# Designing a minibinder for a DUF6285 domain

The site on this DUF6285 domain-containing protein from Actinomycetota poses a problem of mixed chemistry. Its helices present valines, leucines and a tyrosine close to arginines, a lysine and an aspartate, so a binder must cover nonpolar surface while accommodating charges.

Target sequence: MTLRPRPTAAELVEAVGEFLERDVVGREELPGRVSFHARVAVNVLGMVERELTLGPELEAAERTRLCELLGHDGEADALTAELARAVRDGSLDERRDEVTAVVRESVRAKLLVANPRYVEA

Starting binder, 64 residues: MSKEEIASILEAFLNGDQSEETIKKLKEAPPYIFDVFLEVAERNRDEFEETLSQVSKLAFILQV

Predicted starting complex, target first:
Amino acid sequence: MTLRPRPTAAELVEAVGEFLERDVVGREELPGRVSFHARVAVNVLGMVERELTLGPELEAAERTRLCELLGHDGEADALTAELARAVRDGSLDERRDEVTAVVRESVRAKLLVANPRYVEA
Amino acid sequence: MSKEEIASILEAFLNGDQSEETIKKLKEAPPYIFDVFLEVAERNRDEFEETLSQVSKLAFILQV
Repeated sequence: MTLRPRPTAAELVEAVGEFLERDVVGREELPGRVSFHARVAVNVLGMVERELTLGPELEAAERTRLCELLGHDGEADALTAELARAVRDGSLDERRDEVTAVVRESVRAKLLVANPRYVEA
Repeated sequence: MSKEEIASILEAFLNGDQSEETIKKLKEAPPYIFDVFLEVAERNRDEFEETLSQVSKLAFILQV
């Protein structure tokens, strides 16, 4: 594990996003185009911050679920491709509930990074 | 908006229709839109991996 100096990249991204949200977005003197782009920037920075803080844990959890489902160890990308092939050829049809559960958790992990409002909905 | 309507709009989006009209309809969908997304992914097995790869893009577009 590499030591990271402070502030971390995630902390820097969070600080800039907070500034934009608190002090820039919604100021009446800004043209609507600028206010819109500032809101987009806040959203992008939030996604990056969550990727930096949550990404490694979420990827590890997904790899674990895939290993358990497929019955062997491997890299997450390789396991994901294997799952996709098995779904396409029907070899996992008798385990559909297990596959659905794994895929639902994969989607949930992606939403936690990209748009966490949909996880709790 | 019904699950069938949501599924139809999602399928259009996944097939390349990312017009402002389609995105507006997706933004009007209820919070369970991603449950319908899972059904669409399972229904379109030949495109399963490609469909799932678009979750993050869709989720981000729905923010803005």

All structures and binding changes here come from a computer model's assessment of predicted interfaces, not from measurement. A script chooses the mutations, always in the binder, and each candidate is built from and compared with the best design so far.

## The binder's third and fourth helices

Problem: Is I33D/L38M/E49L worth synthesizing for tighter binding?

Solution: No, it is predicted to bind far worse, and the model cannot place it reliably. Originally, Ile33 touches the target's Tyr118, Leu38 its Val103, Arg104 and Val107, and Glu49 its Ala84. A carboxylate beside the aromatic ring may be costly, but the three effects cannot be separated.

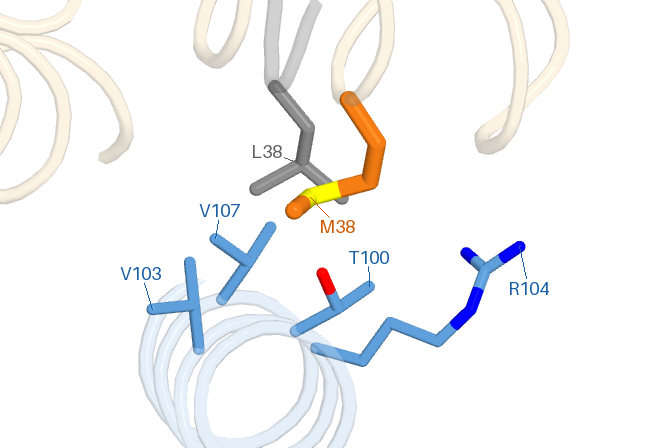
L38M near target Thr100, Val103, Arg104 and Val107, with the old side chain gray, the new one orange and target residues blue. In every panel, a dashed line is a polar contact in that particular model; some don't hold up in repeat predictions, and the text doesn't count them.

Problem: Does A59I hold the target more firmly?

Solution: No, far less firmly in the prediction, with no dependable pose. Ala59, in the fourth helix, makes a backbone hydrogen bond to the target's Asn115. That close approach may leave no room for a branched side chain.

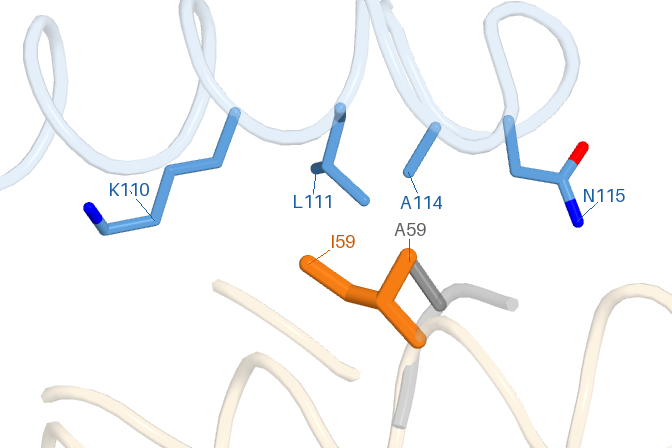
A59I beside target Lys110, Leu111, Ala114 and Asn115.

Problem: Does L52A leave affinity intact?

Solution: No, predicted affinity drops sharply and the pose becomes uncertain. Leu52 rests on the target's Val103, and alanine is probably too short to preserve this hydrophobic contact.

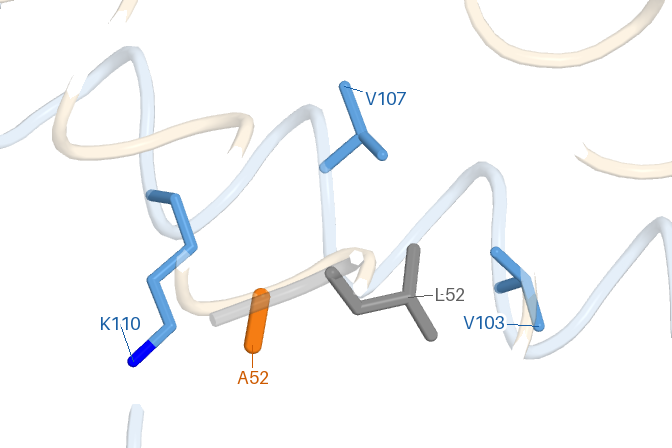
L52A beside target Val103, Val107 and Lys110.

Problem: Is E42H worth making?

Solution: Probably not; predicted binding is about unchanged. Glu42, in the third helix, forms a salt bridge with the target's Arg96 and a hydrogen bond with its Thr100. Histidine keeps a hydrogen bond there and lies against Arg96, while binder Arg45 gains contact with target Val87. The salt bridge appears replaceable.

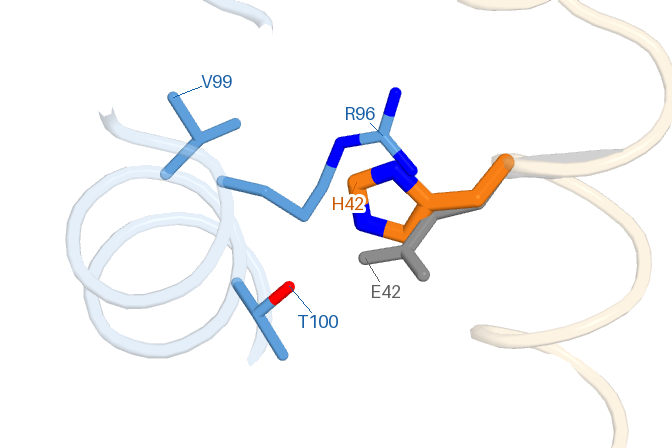
E42H beside target Arg96, Val99 and Thr100.

Problem: Does L38R give a firmer grip?

Solution: No, the predicted grip is much weaker, with no trustworthy pose. Replacing Leu38 would bring a positive charge to the target's Val103 and Val107, next to its Arg104, plausibly an unfavorable setting.

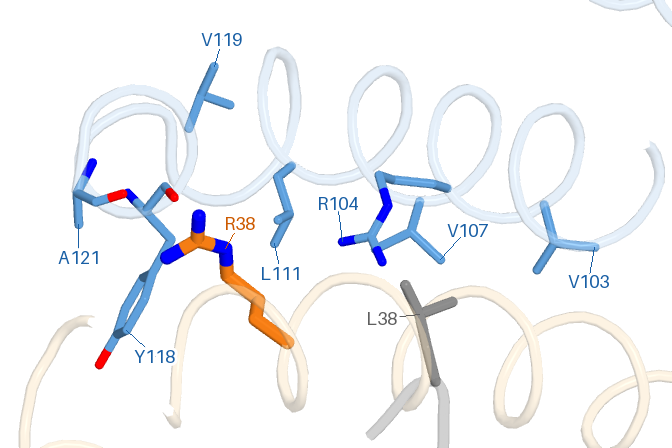
L38R, overlaid on the earlier design's pose, near target Val103, Arg104, Val107 and Leu111.

Problem: Does affinity survive F34L/E42V/F60M?

Solution: No, computed affinity falls steeply and placement is unreliable. Phe34 normally meets the target's Leu111 and Tyr118, and Phe60 its Asn43, Val44 and Met47. Losing both rings may reduce coverage, though Glu42's polar contacts are removed too.

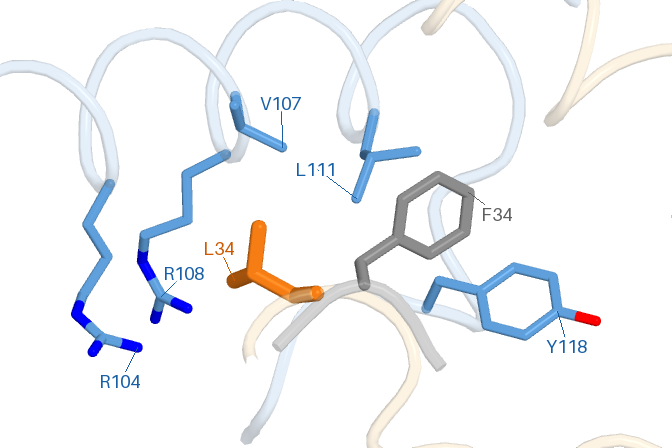
F34L near target Val107, Leu111 and Tyr118.

Problem: Does L52F merit synthesis?

Solution: No, it is expected to bind worse. Phenylalanine keeps leucine's contact with target Val103 and reaches Ser106 and Lys110, but binder Leu38 loses target Val107. The ring may shift the neighboring packing. Since alanine also fares poorly, this position seems to prefer intermediate size.

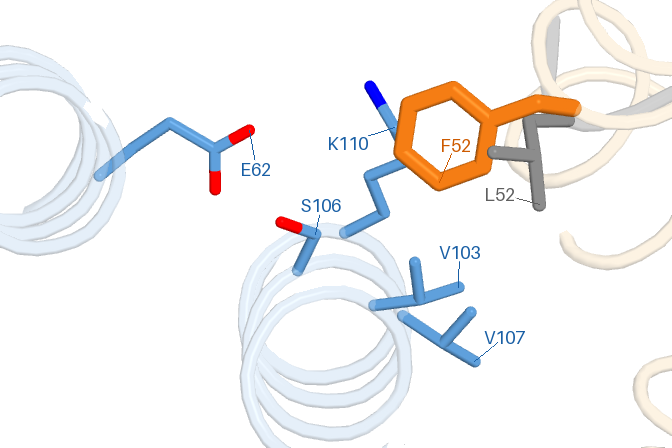
L52F near target Val103, Ser106, Val107 and Lys110.

Problem: Is the target bound more firmly with F34I/F48W/L62Y?

Solution: No, the model predicts much looser binding and finds no convincing arrangement. Besides removing Phe34's ring, this enlarges Phe48, which covers target Val87 and Val103, and Leu62, which meets target Tyr118. Any of these shape changes could spoil the fit.

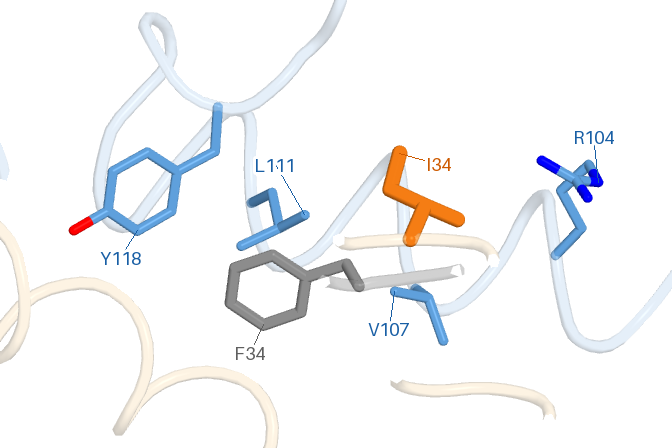
F34I beside target Arg104, Val107, Leu111 and Tyr118.

Problem: Does E42D/A59H/L62V preserve affinity?

Solution: No, predicted affinity is far lower and the pose is unresolved. Side chains shorten opposite the target's Arg96 and Tyr118, while a ring arrives near its Asn115. Crowding at binder position 59 would fit the isoleucine result, but is not isolated here.

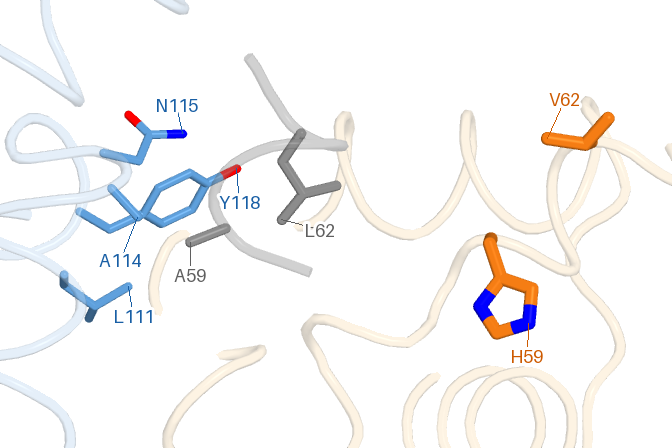
A59H/L62V, overlaid on the earlier design's pose, near target Leu111, Ala114, Asn115 and Tyr118.

## The binder's first helix

Problem: Is I6T worth synthesizing?

Solution: Probably not; modelled binding stays about level. Neither isoleucine nor the smaller, polar threonine touches the target consistently. Binder Arg45 picks up target Val87, without evident benefit.

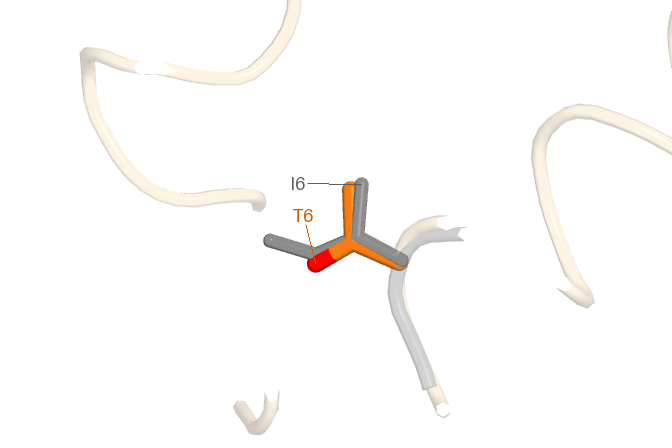
I6T, with no target residue close enough to draw.

## The face spanning the target's Asp93 to Tyr118

Problem: Does A59F tighten the hold?

Solution: No, the predicted hold is far weaker, and the binder has no reliable placement. Like isoleucine, phenylalanine adds bulk where Ala59's backbone bonds to target Asn115, again suggesting limited space.

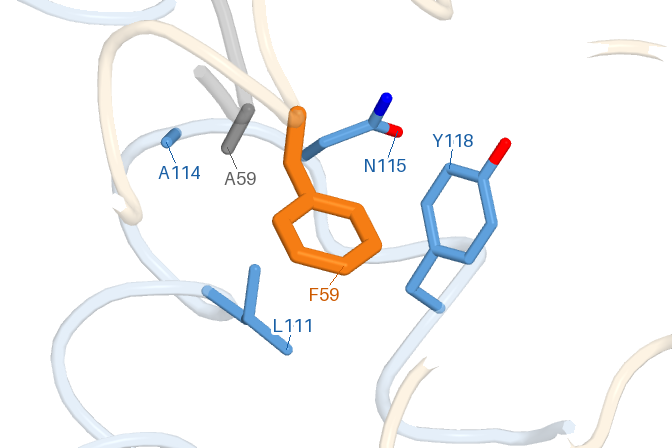
A59F beside target Leu111, Ala114, Asn115 and Tyr118.

Problem: Is affinity intact after I33F/F34L/L52N?

Solution: No, it is predicted to fall greatly, leaving the pose in doubt. Two side chains that touch target Tyr118 change shape, and a polar amide replaces the leucine against target Val103. That last change is a plausible but unproven culprit.

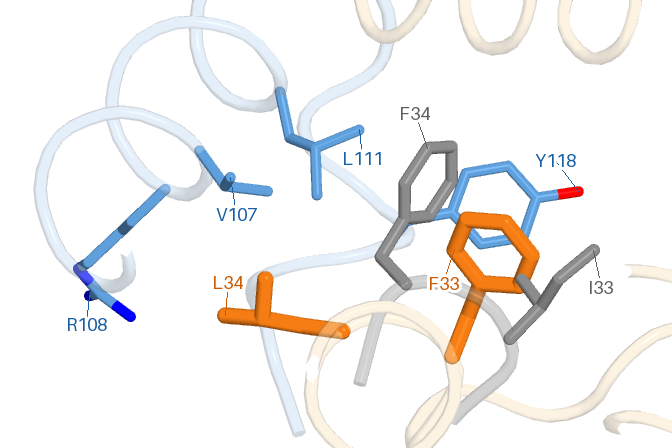
I33F/F34L near target Val107, Arg108, Leu111 and Tyr118.

Problem: Should I33W/R45M/A59S be made for tighter binding?

Solution: No, it probably binds far worse, with no credible modelled pose. Methionine cannot keep the salt bridge from the binder's loop residue Arg45 to target Asp93. Tryptophan also adds bulk near target Tyr118, and serine a hydroxyl near Asn115, so the cause remains open.

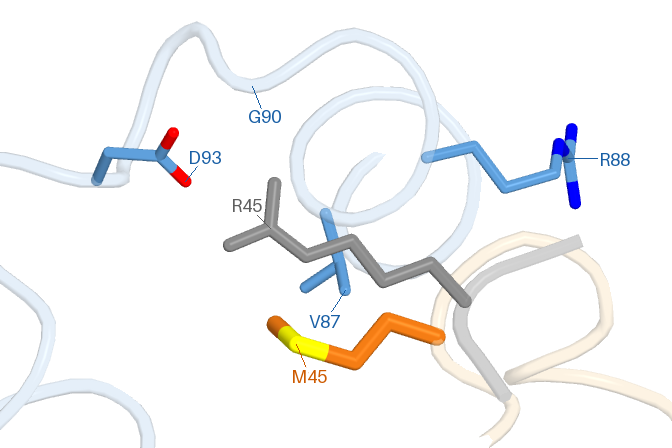
R45M, overlaid on the earlier design's pose, near target Val87, Arg88, Gly90 and Asp93.

Problem: Does E42L bind the target more firmly?

Solution: Yes, far more firmly by prediction, and this candidate becomes the best design so far. Leucine gives up glutamate's bonds to target Arg96 and Thr100 and nestles against Thr100 instead. Elsewhere, binder Asp35 loses its salt bridge to target Arg104, binder Leu38 loses target Val107, and binder Arg45 approaches the like-charged target Arg96.

These contacts do not explain so large a gain. Leucine may be cheaper to bury than glutamate or histidine, and it favors helices.

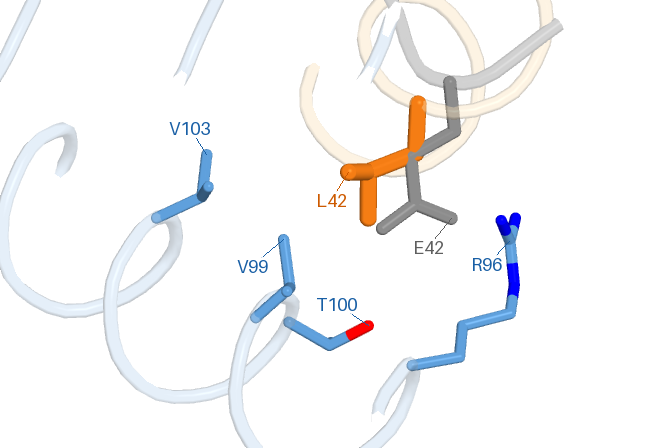
E42L beside target Arg96, Val99, Thr100 and Val103.

Problem: With Leu42 in place, does L38Y leave affinity intact?

Solution: No, predicted affinity drops heavily. Leu38 touches target Val103 and Arg104; tyrosine leaves Val103, touches Thr100 and Arg104, and hydrogen-bonds to Arg104. Binder Val64 also gains target Val40. The additions apparently cannot replace leucine's nonpolar fit, which arginine may likewise have disturbed.

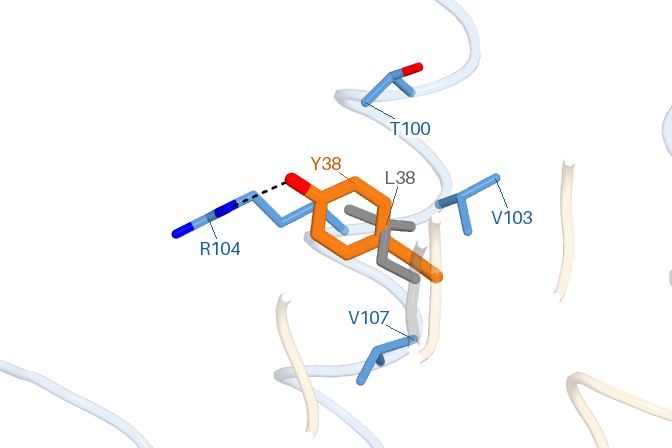
L38Y beside target Thr100, Val103, Arg104 and Val107.

## The binder's first three helices

Problem: Is A7V/F13Y/I33L worth synthesizing?

Solution: Yes, likely so: it is predicted to bind better and becomes the best design so far, retaining Leu42. Positions 7 and 13 in the first helix have no steady target contact before or after. Leu33 touches target Tyr118 as isoleucine did, and binder Gln63 loses a hydrogen bond to target Asn43. The contacts leave the gain unexplained, and no single mutation can be credited.

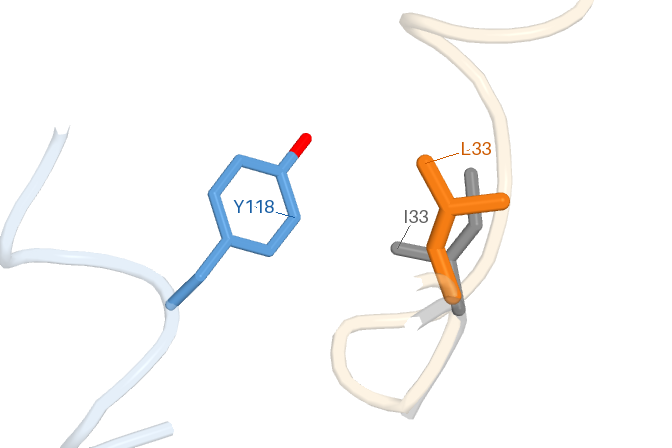
I33L beside target Tyr118.

Problem: Does E20P strengthen the hold?

Solution: No, the predicted hold is about as firm, so the mutation is not kept. Neither residue at this second-helix position contacts the target steadily, which may explain why even proline is tolerated.

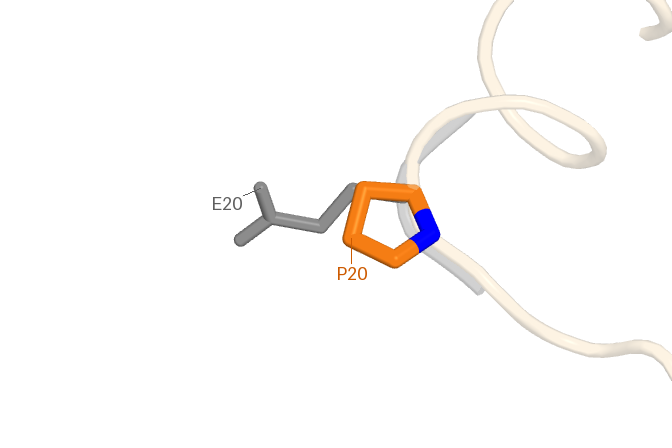
E20P, with no target residue near enough to show.

## The whole interface

The best design overall carries A7V/F13Y/I33L/E42L. It is predicted to bind far better than the starting binder, and its interface is modelled with confidence.

Final sequence: MSKEEIVSILEAYLNGDQSEETIKKLKEAPPYLFDVFLEVALRNRDEFEETLSQVSKLAFILQV

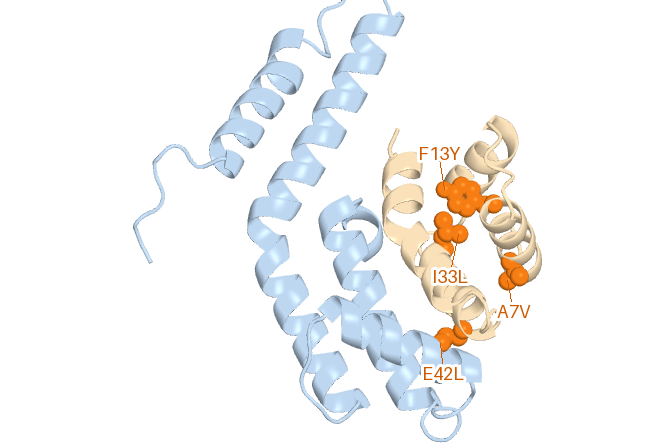
The final complex, with the target pale blue, the binder pale orange and side chains that differ from the start as orange spheres.

The predictions favor a largely hydrophobic binder face with closely matched side-chain sizes. The clearest preferences are leucine at 42 against target Thr100, leucines at 38 and 52 against target Val103, and a small alanine at 59 beside target Asn115.

Binder Leu33, Phe34 and Leu62 surround target Tyr118. Binder Phe48 covers target Leu83, Ala84, Val87 and Val103, while binder Phe60 meets target Asn43, Val44 and Met47. Binder Arg45 supplies a salt bridge to target Asp93. These positions change only in combinations, so their individual requirements are less certain.

The predictions argue against bulk at binder position 59, arginine or tyrosine at 38, and alanine or phenylalanine at 52. At this site, they favor a close nonpolar fit over simply adding hydrogen bonds or preserving every salt bridge.